# Interface mutations in a minibinder against a DUF1851 domain-containing protein

The starting design was a 63-residue minibinder that rested two strands, two helices and adjoining loops against its target, a DUF1851 domain-containing protein from Bacillota.

Target sequence: MEKVLNDFKLEKKVPSELIDKYVNLVPEEIIVMWKNYGFGTFMNGYFKSINPDDFKDILLETSQRYQDAIVLFATSMGDLIVWSDDYVRLLNYRYGKVTTILHTFDFFFSNISDLEFKIEDLHWLPYPDAIARYGEPSYDECFGYVPILGMGGMEKVENLQKVKLREHILIITHFMGPIK

Starting binder sequence: MINFRPIKLDEDGKYVLNEDSSNTDEQKREILVKTLKYMKDAGYPQEYIEQVEEAIEELERRL

Predicted structure:
Amino acid sequence: MEKVLNDFKLEKKVPSELIDKYVNLVPEEIIVMWKNYGFGTFMNGYFKSINPDDFKDILLETSQRYQDAIVLFATSMGDLIVWSDDYVRLLNYRYGKVTTILHTFDFFFSNISDLEFKIEDLHWLPYPDAIARYGEPSYDECFGYVPILGMGGMEKVENLQKVKLREHILIITHFMGPIK
Amino acid sequence: MINFRPIKLDEDGKYVLNEDSSNTDEQKREILVKTLKYMKDAGYPQEYIEQVEEAIEELERRL
Repeated sequence: MEKVLNDFKLEKKVPSELIDKYVNLVPEEIIVMWKNYGFGTFMNGYFKSINPDDFKDILLETSQRYQDAIVLFATSMGDLIVWSDDYVRLLNYRYGKVTTILHTFDFFFSNISDLEFKIEDLHWLPYPDAIARYGEPSYDECFGYVPILGMGGMEKVENLQKVKLREHILIITHFMGPIK
Repeated sequence: MINFRPIKLDEDGKYVLNEDSSNTDEQKREILVKTLKYMKDAGYPQEYIEQVEEAIEELERRL
């Protein structure tokens, strides 16, 4: 945990009532992270530790299969990482696909530092070029392809721009339908 | 096959109404009005915002 959080940037402390709400719903590692770090960004801004309550409306609108999942993280490429049935799942709105990236949370923090996992399971590869070109997105932003890939947009770094994270996910869903 | 997409890209890369959509014209209008707000709030380029506005105006002319 501590290695990937060495560059953690705090955005907001986690209220104790929120910890109480989720203590039996999310992995213990998430509760430890909320207490010791909070909501914010890590791994050069790629991961966002977010309040699950702020993304419940997003799940209800954008995913029919995962409405009861708990959003643990967002990425600066506009993905959501959710906890569902003891699986860690990636809602990859760029490609309109949900994949299971881990069973249980036990090795989450060691896996997200692994280069092969970042490339193959997180689809992280565009991010270094995007931040070199445009700078890191803010906590409420991500890089989004405009036009979106599902409508025929080209997958090139020059077609990425900073967009508001929640709004971009909703735009993709409105144009393409719920993520599958 | 149900097609929920209210809009598509034409050969010039412009957003245009998707006439093959399963949505009615009123359903498309409701989706696009809501989406237009998100596009403005998200910081989308002005030319795409204008293309969606033109699509909404076309639907309104039909209604």

The binder's first helix lay along target Glu167, Leu170, Ile171, His174 and Phe175. The following loop placed binder Tyr44 among target Val146, Val163, His168 and Ile171, while the strands reached target Pro147, Met151, Gly152 and Phe175.

All structures and outcomes were computed, and none was tested by experiment. Each mutant was made from the running best, initially the starting design, and its mutations were carried forward only where stated.

## The loop between the helices and the second helix

With phenylalanine in place of Tyr44, predicted affinity was far lower than that of the running best. The tyrosine had hydrogen-bonded to target His168, and without its hydroxyl the binder could not be placed reliably. This suggested that the site needed a polar partner for the histidine as well as a ring.

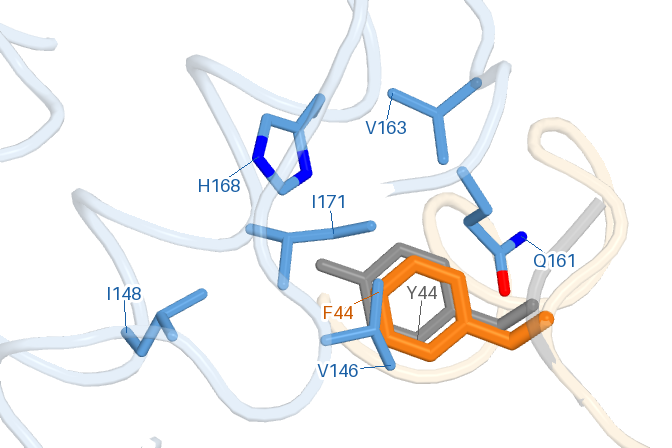
Phenylalanine (orange) in place of binder Tyr44 (gray), overlaid on the earlier pose, with target residues including Val146, His168 and Ile171 in blue. Only one of the repeated predictions is pictured each time, with dashes for its possible hydrogen bonds; the text follows the consensus of the predictions, so the two can differ.

Lysine in place of Glu47 gave a mutant predicted to be about equivalent to the running best. Neither side chain made a lasting target contact from the second helix, which probably explained the tolerance of a reversed charge.

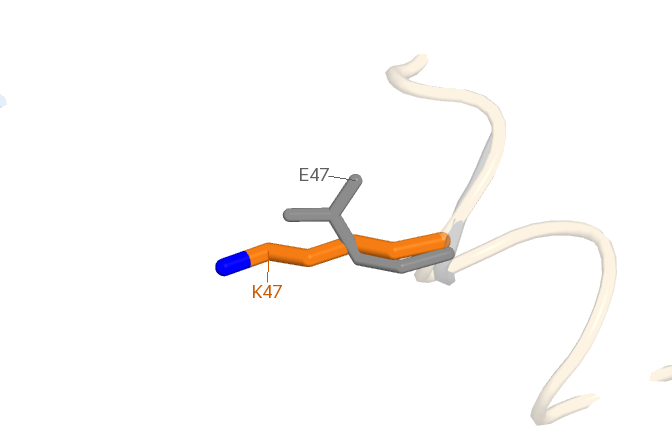
Lysine in place of binder Glu47, with no target residue near enough to draw.

## The first helix and surrounding strands and loops

For the binder carrying lysine in place of Arg5 and aspartate in place of both Ser22 and Tyr38, predicted association was favored, and it became the running best. Lys5 still met target Met176 and added a hydrogen bond to the backbone of target Gly150. Asp38 retained target Leu170 and Ile171 but gave up Glu167 and His174, while loop position 22 stayed off the interface. Binder Pro6 also gained contact with target Phe175, and binder Lys34 formed a salt bridge with target Glu61. No single mutation could be credited.

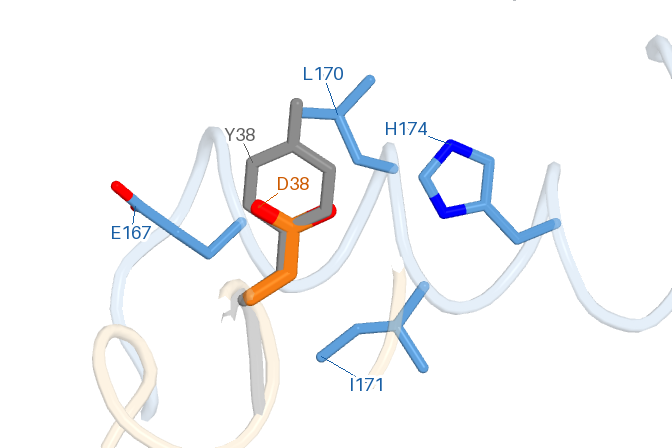
Aspartate in place of binder Tyr38, beside target Glu167, Leu170, Ile171 and His174.

Histidine in place of Leu9, arginine in place of Lys34 and isoleucine in place of Asp41 were together predicted to be detrimental to binding. On the first strand, His9 added a hydrogen bond to the backbone of target Met151, and on the helix, Ile41 removed a like charge near target Glu167. However, Arg34 lacked the salt bridge and only grazed target His174, which may have outweighed those gains.

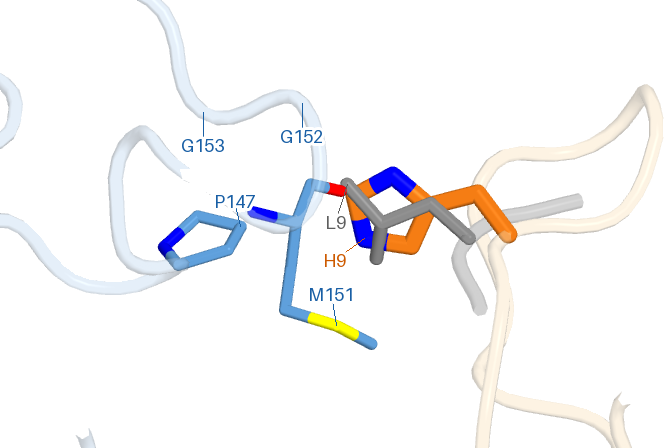
Histidine in place of binder Leu9, beside target Pro147, Met151, Gly152 and Gly153.

With methionine in place of Ile31, threonine in place of Tyr44 and glutamine in place of Pro45, modelled binding was far worse than that of the running best. No dependable complex emerged. Ile31 had touched target His174, and Pro45 target Val146 and Gln161, although losing the tyrosine might alone have sufficed.

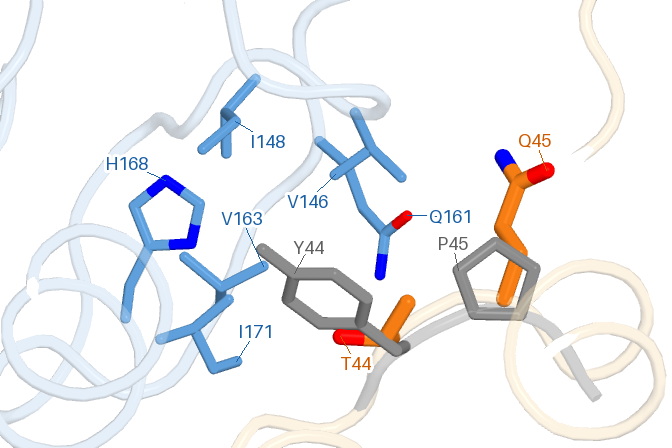
Threonine and glutamine in place of binder Tyr44 and Pro45, near target Val146, Gln161 and His168.

The mutant with arginine in place of Lys8, methionine in place of Leu9 and tryptophan in place of Met39 was predicted to lose much of its affinity. Its position on the target was uncertain. Previously, Lys8 had brushed target Met151, Leu9 had met target Pro147 and Gly152, and Met39 had rested on target Ile171, where a bulky indole may not have fitted.

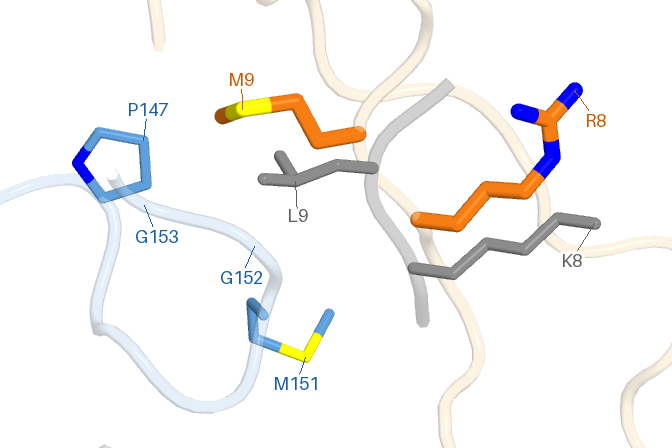
Arginine and methionine in place of binder Lys8 and Leu9, near target Pro147, Met151 and Gly152.

With histidine in place of Pro6, tyrosine in place of Ile31 and asparagine in place of Asp38, computed affinity was far lower. Asn38 kept the aspartate's packing, but His6 left target Phe175 and Tyr31 left target His174. Binder Lys5 lost its hydrogen bond, and binder Thr35 its contact with target Ile171. New packing between binder Phe4 and target Pro178 apparently did not compensate.

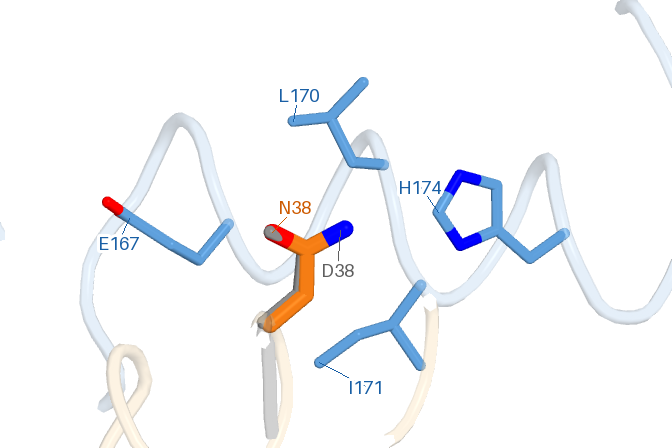
Asparagine in place of binder Asp38, beside target Glu167, Leu170, Ile171 and His174.

Methionine in place of Leu9, isoleucine in place of Lys34 and asparagine in place of Asp38 gave a far worse prediction than the running best. Packing persisted at all three positions, and Asn38 also reached target Glu167. The cost may have been polar, since Ile34 could not form the salt bridge to target Glu61 and binder Lys5 lost its bond to target Gly150.

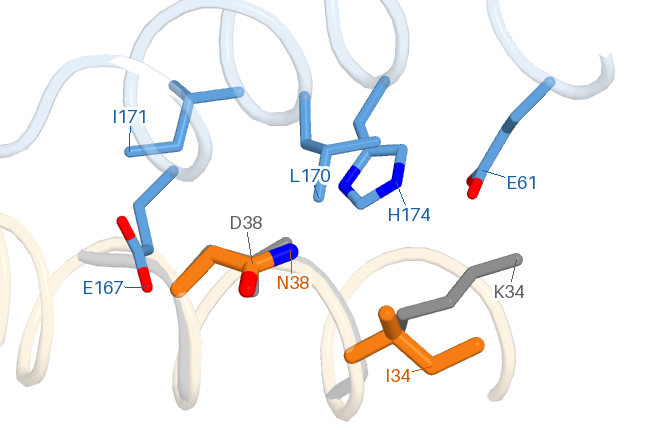
Isoleucine and asparagine in place of binder Lys34 and Asp38, near target Glu61, Glu167 and His174.

For the binder carrying asparagine in place of Ile31, predicted association was favored, making it the new running best. The amide preserved packing against target His174 and added a hydrogen bond to that residue's backbone. This bond, unavailable to an isoleucine side chain, plausibly contributed to the gain.

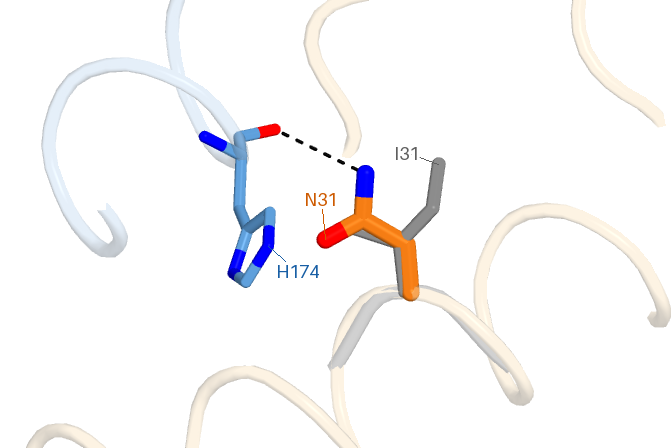
Asparagine in place of binder Ile31, beside target His174.

Tryptophan in place of Pro6, phenylalanine in place of Met39 and histidine in place of Asp41 were predicted to be highly detrimental to binding. The original residues had met target Phe175, Ile171 and Glu167, respectively, whereas the mutant had no reliable placement. Crowding by an aromatic ring at position 39 was again possible but was not tested alone.

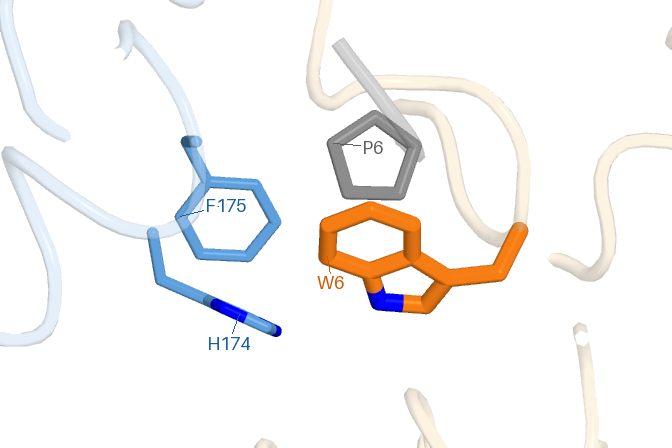
Tryptophan in place of binder Pro6, near target His174 and Phe175.

With alanine in place of Ile7, lysine in place of Asp41 and isoleucine in place of Val52, modelled binding was better, and this mutant became the running best. Ala7 largely withdrew from target Met151 and Phe175, Ile52 just reached target Phe175 from the second helix, and Lys41 replaced a like charge beside target Glu167. Binder Asp38 took over from Thr35 as the hydrogen-bond partner of target His174, and binder Met39 gained target Phe175. Binder Tyr15 and Thr35 lost target Pro147 and Ile171, respectively. Either repacking or charge relief could have helped.

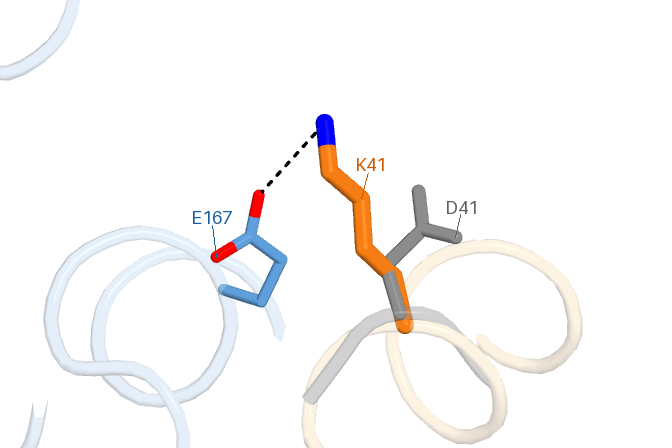
Lysine in place of binder Asp41, beside target Glu167.

The mutant with asparagine in place of Asp12, valine in place of Thr35 and alanine in place of Glu54 was predicted to lose affinity. Positions 12 and 54 remained off the interface, and Val35 still met target His174 and Phe175. The effect seemed indirect: binder Asn31 lost its packing and hydrogen bond with target His174, and binder Asp38 lost its bond too.

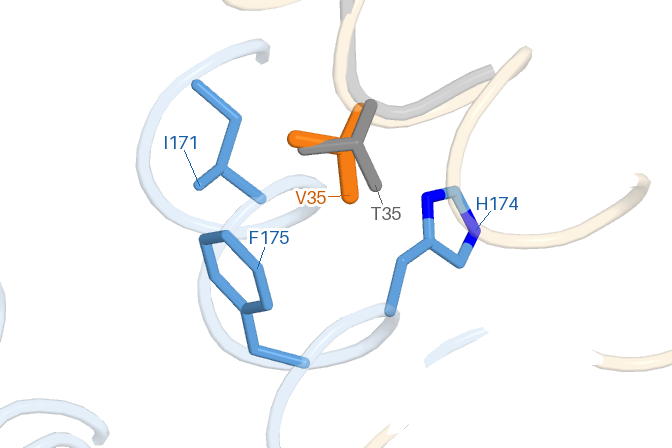
Valine in place of binder Thr35, beside target Ile171, His174 and Phe175.

## The loop contacts

With isoleucine in place of Lys5, serine in place of Gly43 and arginine in place of Tyr44, predicted affinity was far lower. The replaced residues had hydrogen-bonded to target Gly150, Gln161 and His168, respectively, and no trustworthy arrangement remained. Arginine probably suited the tyrosine's largely nonpolar surroundings poorly.

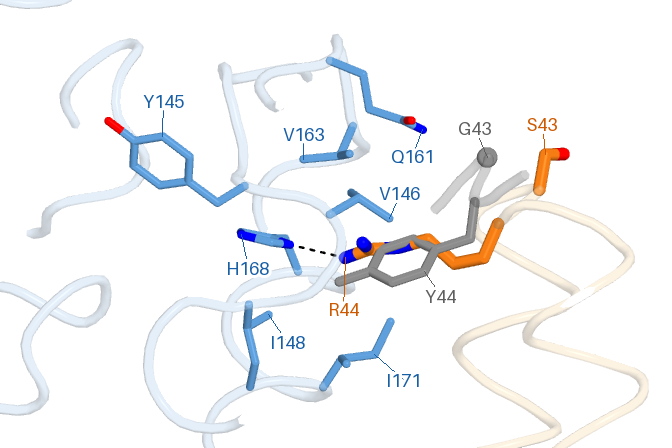
Serine and arginine in place of binder Gly43 and Tyr44, near target Val146, Gln161 and His168.

## The helix face and the strand contacts

Proline in place of Leu32, asparagine in place of Asp38 and arginine in place of Lys41 gave a far worse prediction than the running best. The complex was no longer well defined. Asp38 and Lys41 had both met target Glu167, and Leu32 had only skimmed target Phe175, but proline lacks a backbone amide hydrogen and may have disrupted the first helix.

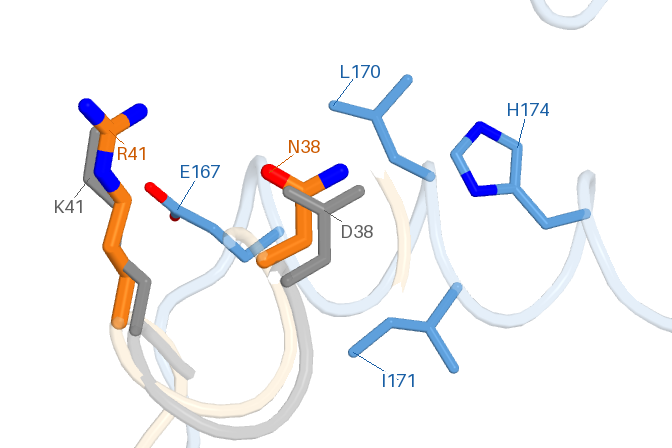
Asparagine and arginine in place of binder Asp38 and Lys41, near target Glu167, Ile171 and His174.

For the binder carrying only valine in place of Thr35, predicted association was strongly disfavored. Valine kept the local packing, yet binder Asn31 again disengaged from target His174 and binder Asp38 lost its hydrogen bond. Because the two side chains are similar in size, the threonine hydroxyl appeared to support these neighbors. The contacts did not explain why the earlier triple mutant suffered less.

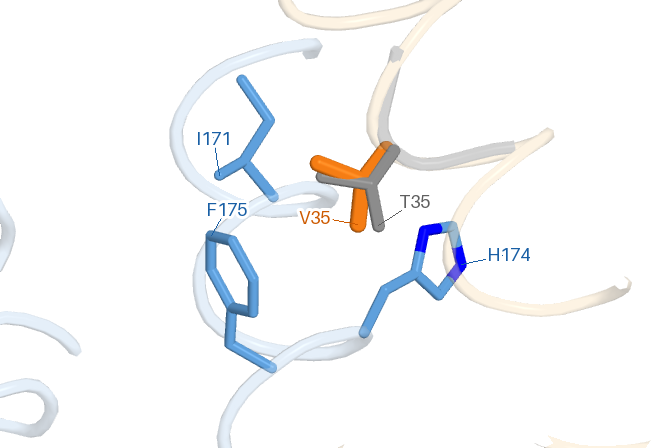
Valine in place of binder Thr35, with target Ile171, His174 and Phe175.

Asparagine in place of Leu9, valine in place of Tyr15 and arginine in place of Lys41 were predicted to be highly detrimental to binding. Asn9 traded packing on target Met151 for a backbone hydrogen bond, Val15 on the second strand lost target Met151 and Phe175, and Arg41 stayed against target Glu167. Other contacts shifted in both directions, but reduced nonpolar cover by the strands was a plausible cause.

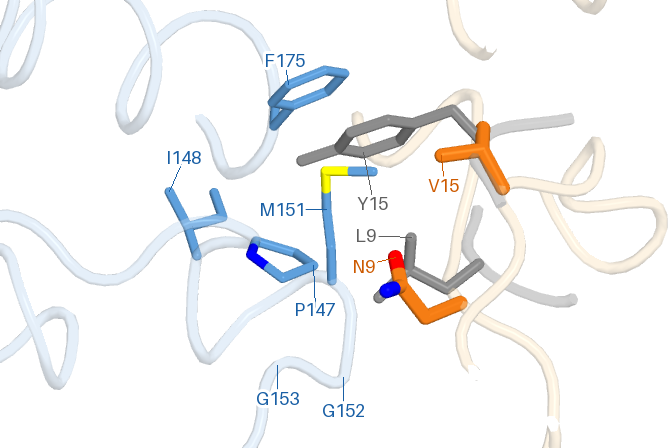
Asparagine and valine in place of binder Leu9 and Tyr15, near target Pro147, Met151 and Phe175.

With tyrosine in place of Asp38, modelled binding was far worse than that of the running best. The ring touched target Glu167, Leu170, Ile171 and His174 but lacked the hydrogen bond to His174, and binder Met39 lost target Phe175. This isolated reversion suggested that a compact hydrogen-bond acceptor served better here than a broad ring.

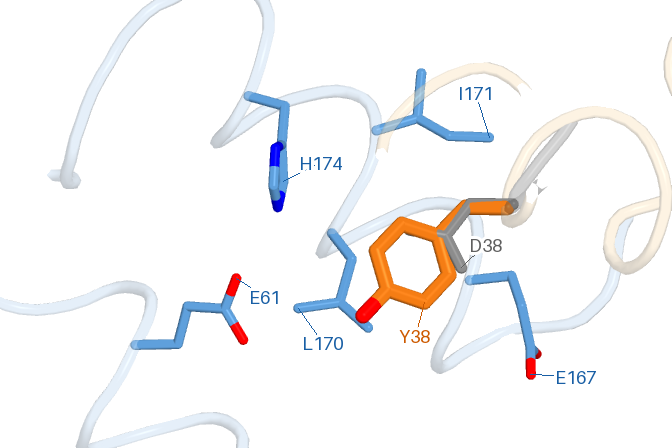
Tyrosine in place of binder Asp38, near target Glu61, Glu167, Leu170, Ile171 and His174.

The mutant with threonine in place of Asn31, glutamate in place of Lys41 and glycine in place of Ala42 was predicted to keep about the same affinity. Thr31 touched target His174 without a hydrogen bond, Glu41 restored a like charge near target Glu167, and Gly42 preserved the backbone bond to target Lys164. Binder Lys5 lost its bond to target Gly150, and binder Tyr44 its packing on target His168. The contacts did not explain this tolerance.

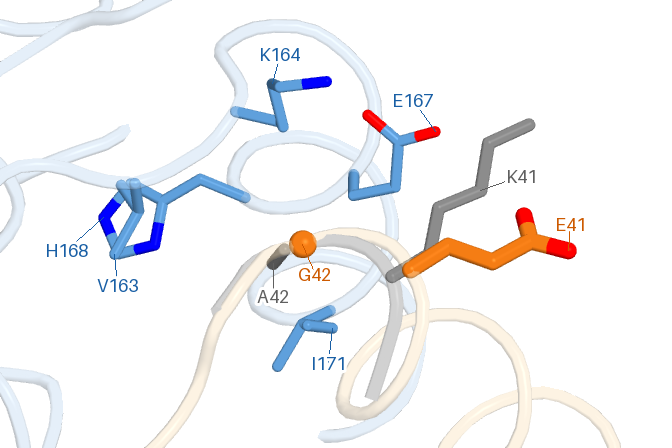
Glutamate and glycine in place of binder Lys41 and Ala42, near target Lys164, Glu167 and His168.

## The whole interface

The overall best design carried Lys5, Ala7, Asp22, Asn31, Asp38, Lys41 and Ile52. Its interface was modelled with confidence, and its predicted binding was far better than that of the starting design.

Final binder sequence: MINFKPAKLDEDGKYVLNEDSDNTDEQKRENLVKTLKDMKKAGYPQEYIEQIEEAIEELERRL

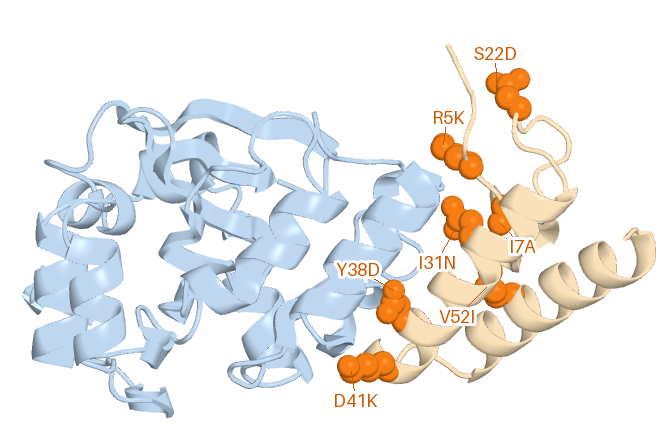
The final complex, with the target in pale blue, the binder in pale orange and the mutated side chains as orange spheres.

The predictions favored polar groups placed around two target histidines. Single mutations supported tyrosine at binder position 44, bonded to target His168, and a group of small polar binder residues around target His174: Asn31, Thr35 and Asp38. Combined mutations, which were weaker evidence, favored keeping binder Leu9 and Tyr15 over the nonpolar surface of target Pro147, Met151 and Phe175, along with a flexible methionine at binder position 39 and lysine at 34. The positive charge at binder position 41 and the hydrogen bonds from Lys5 and Asn31 accompanied gains but appeared dispensable.

The predictions disfavored removing the hydroxyl at binder position 35 or 44 and restoring tyrosine at 38. Less directly, they argued against aromatic residues at 39 and proline within the first helix.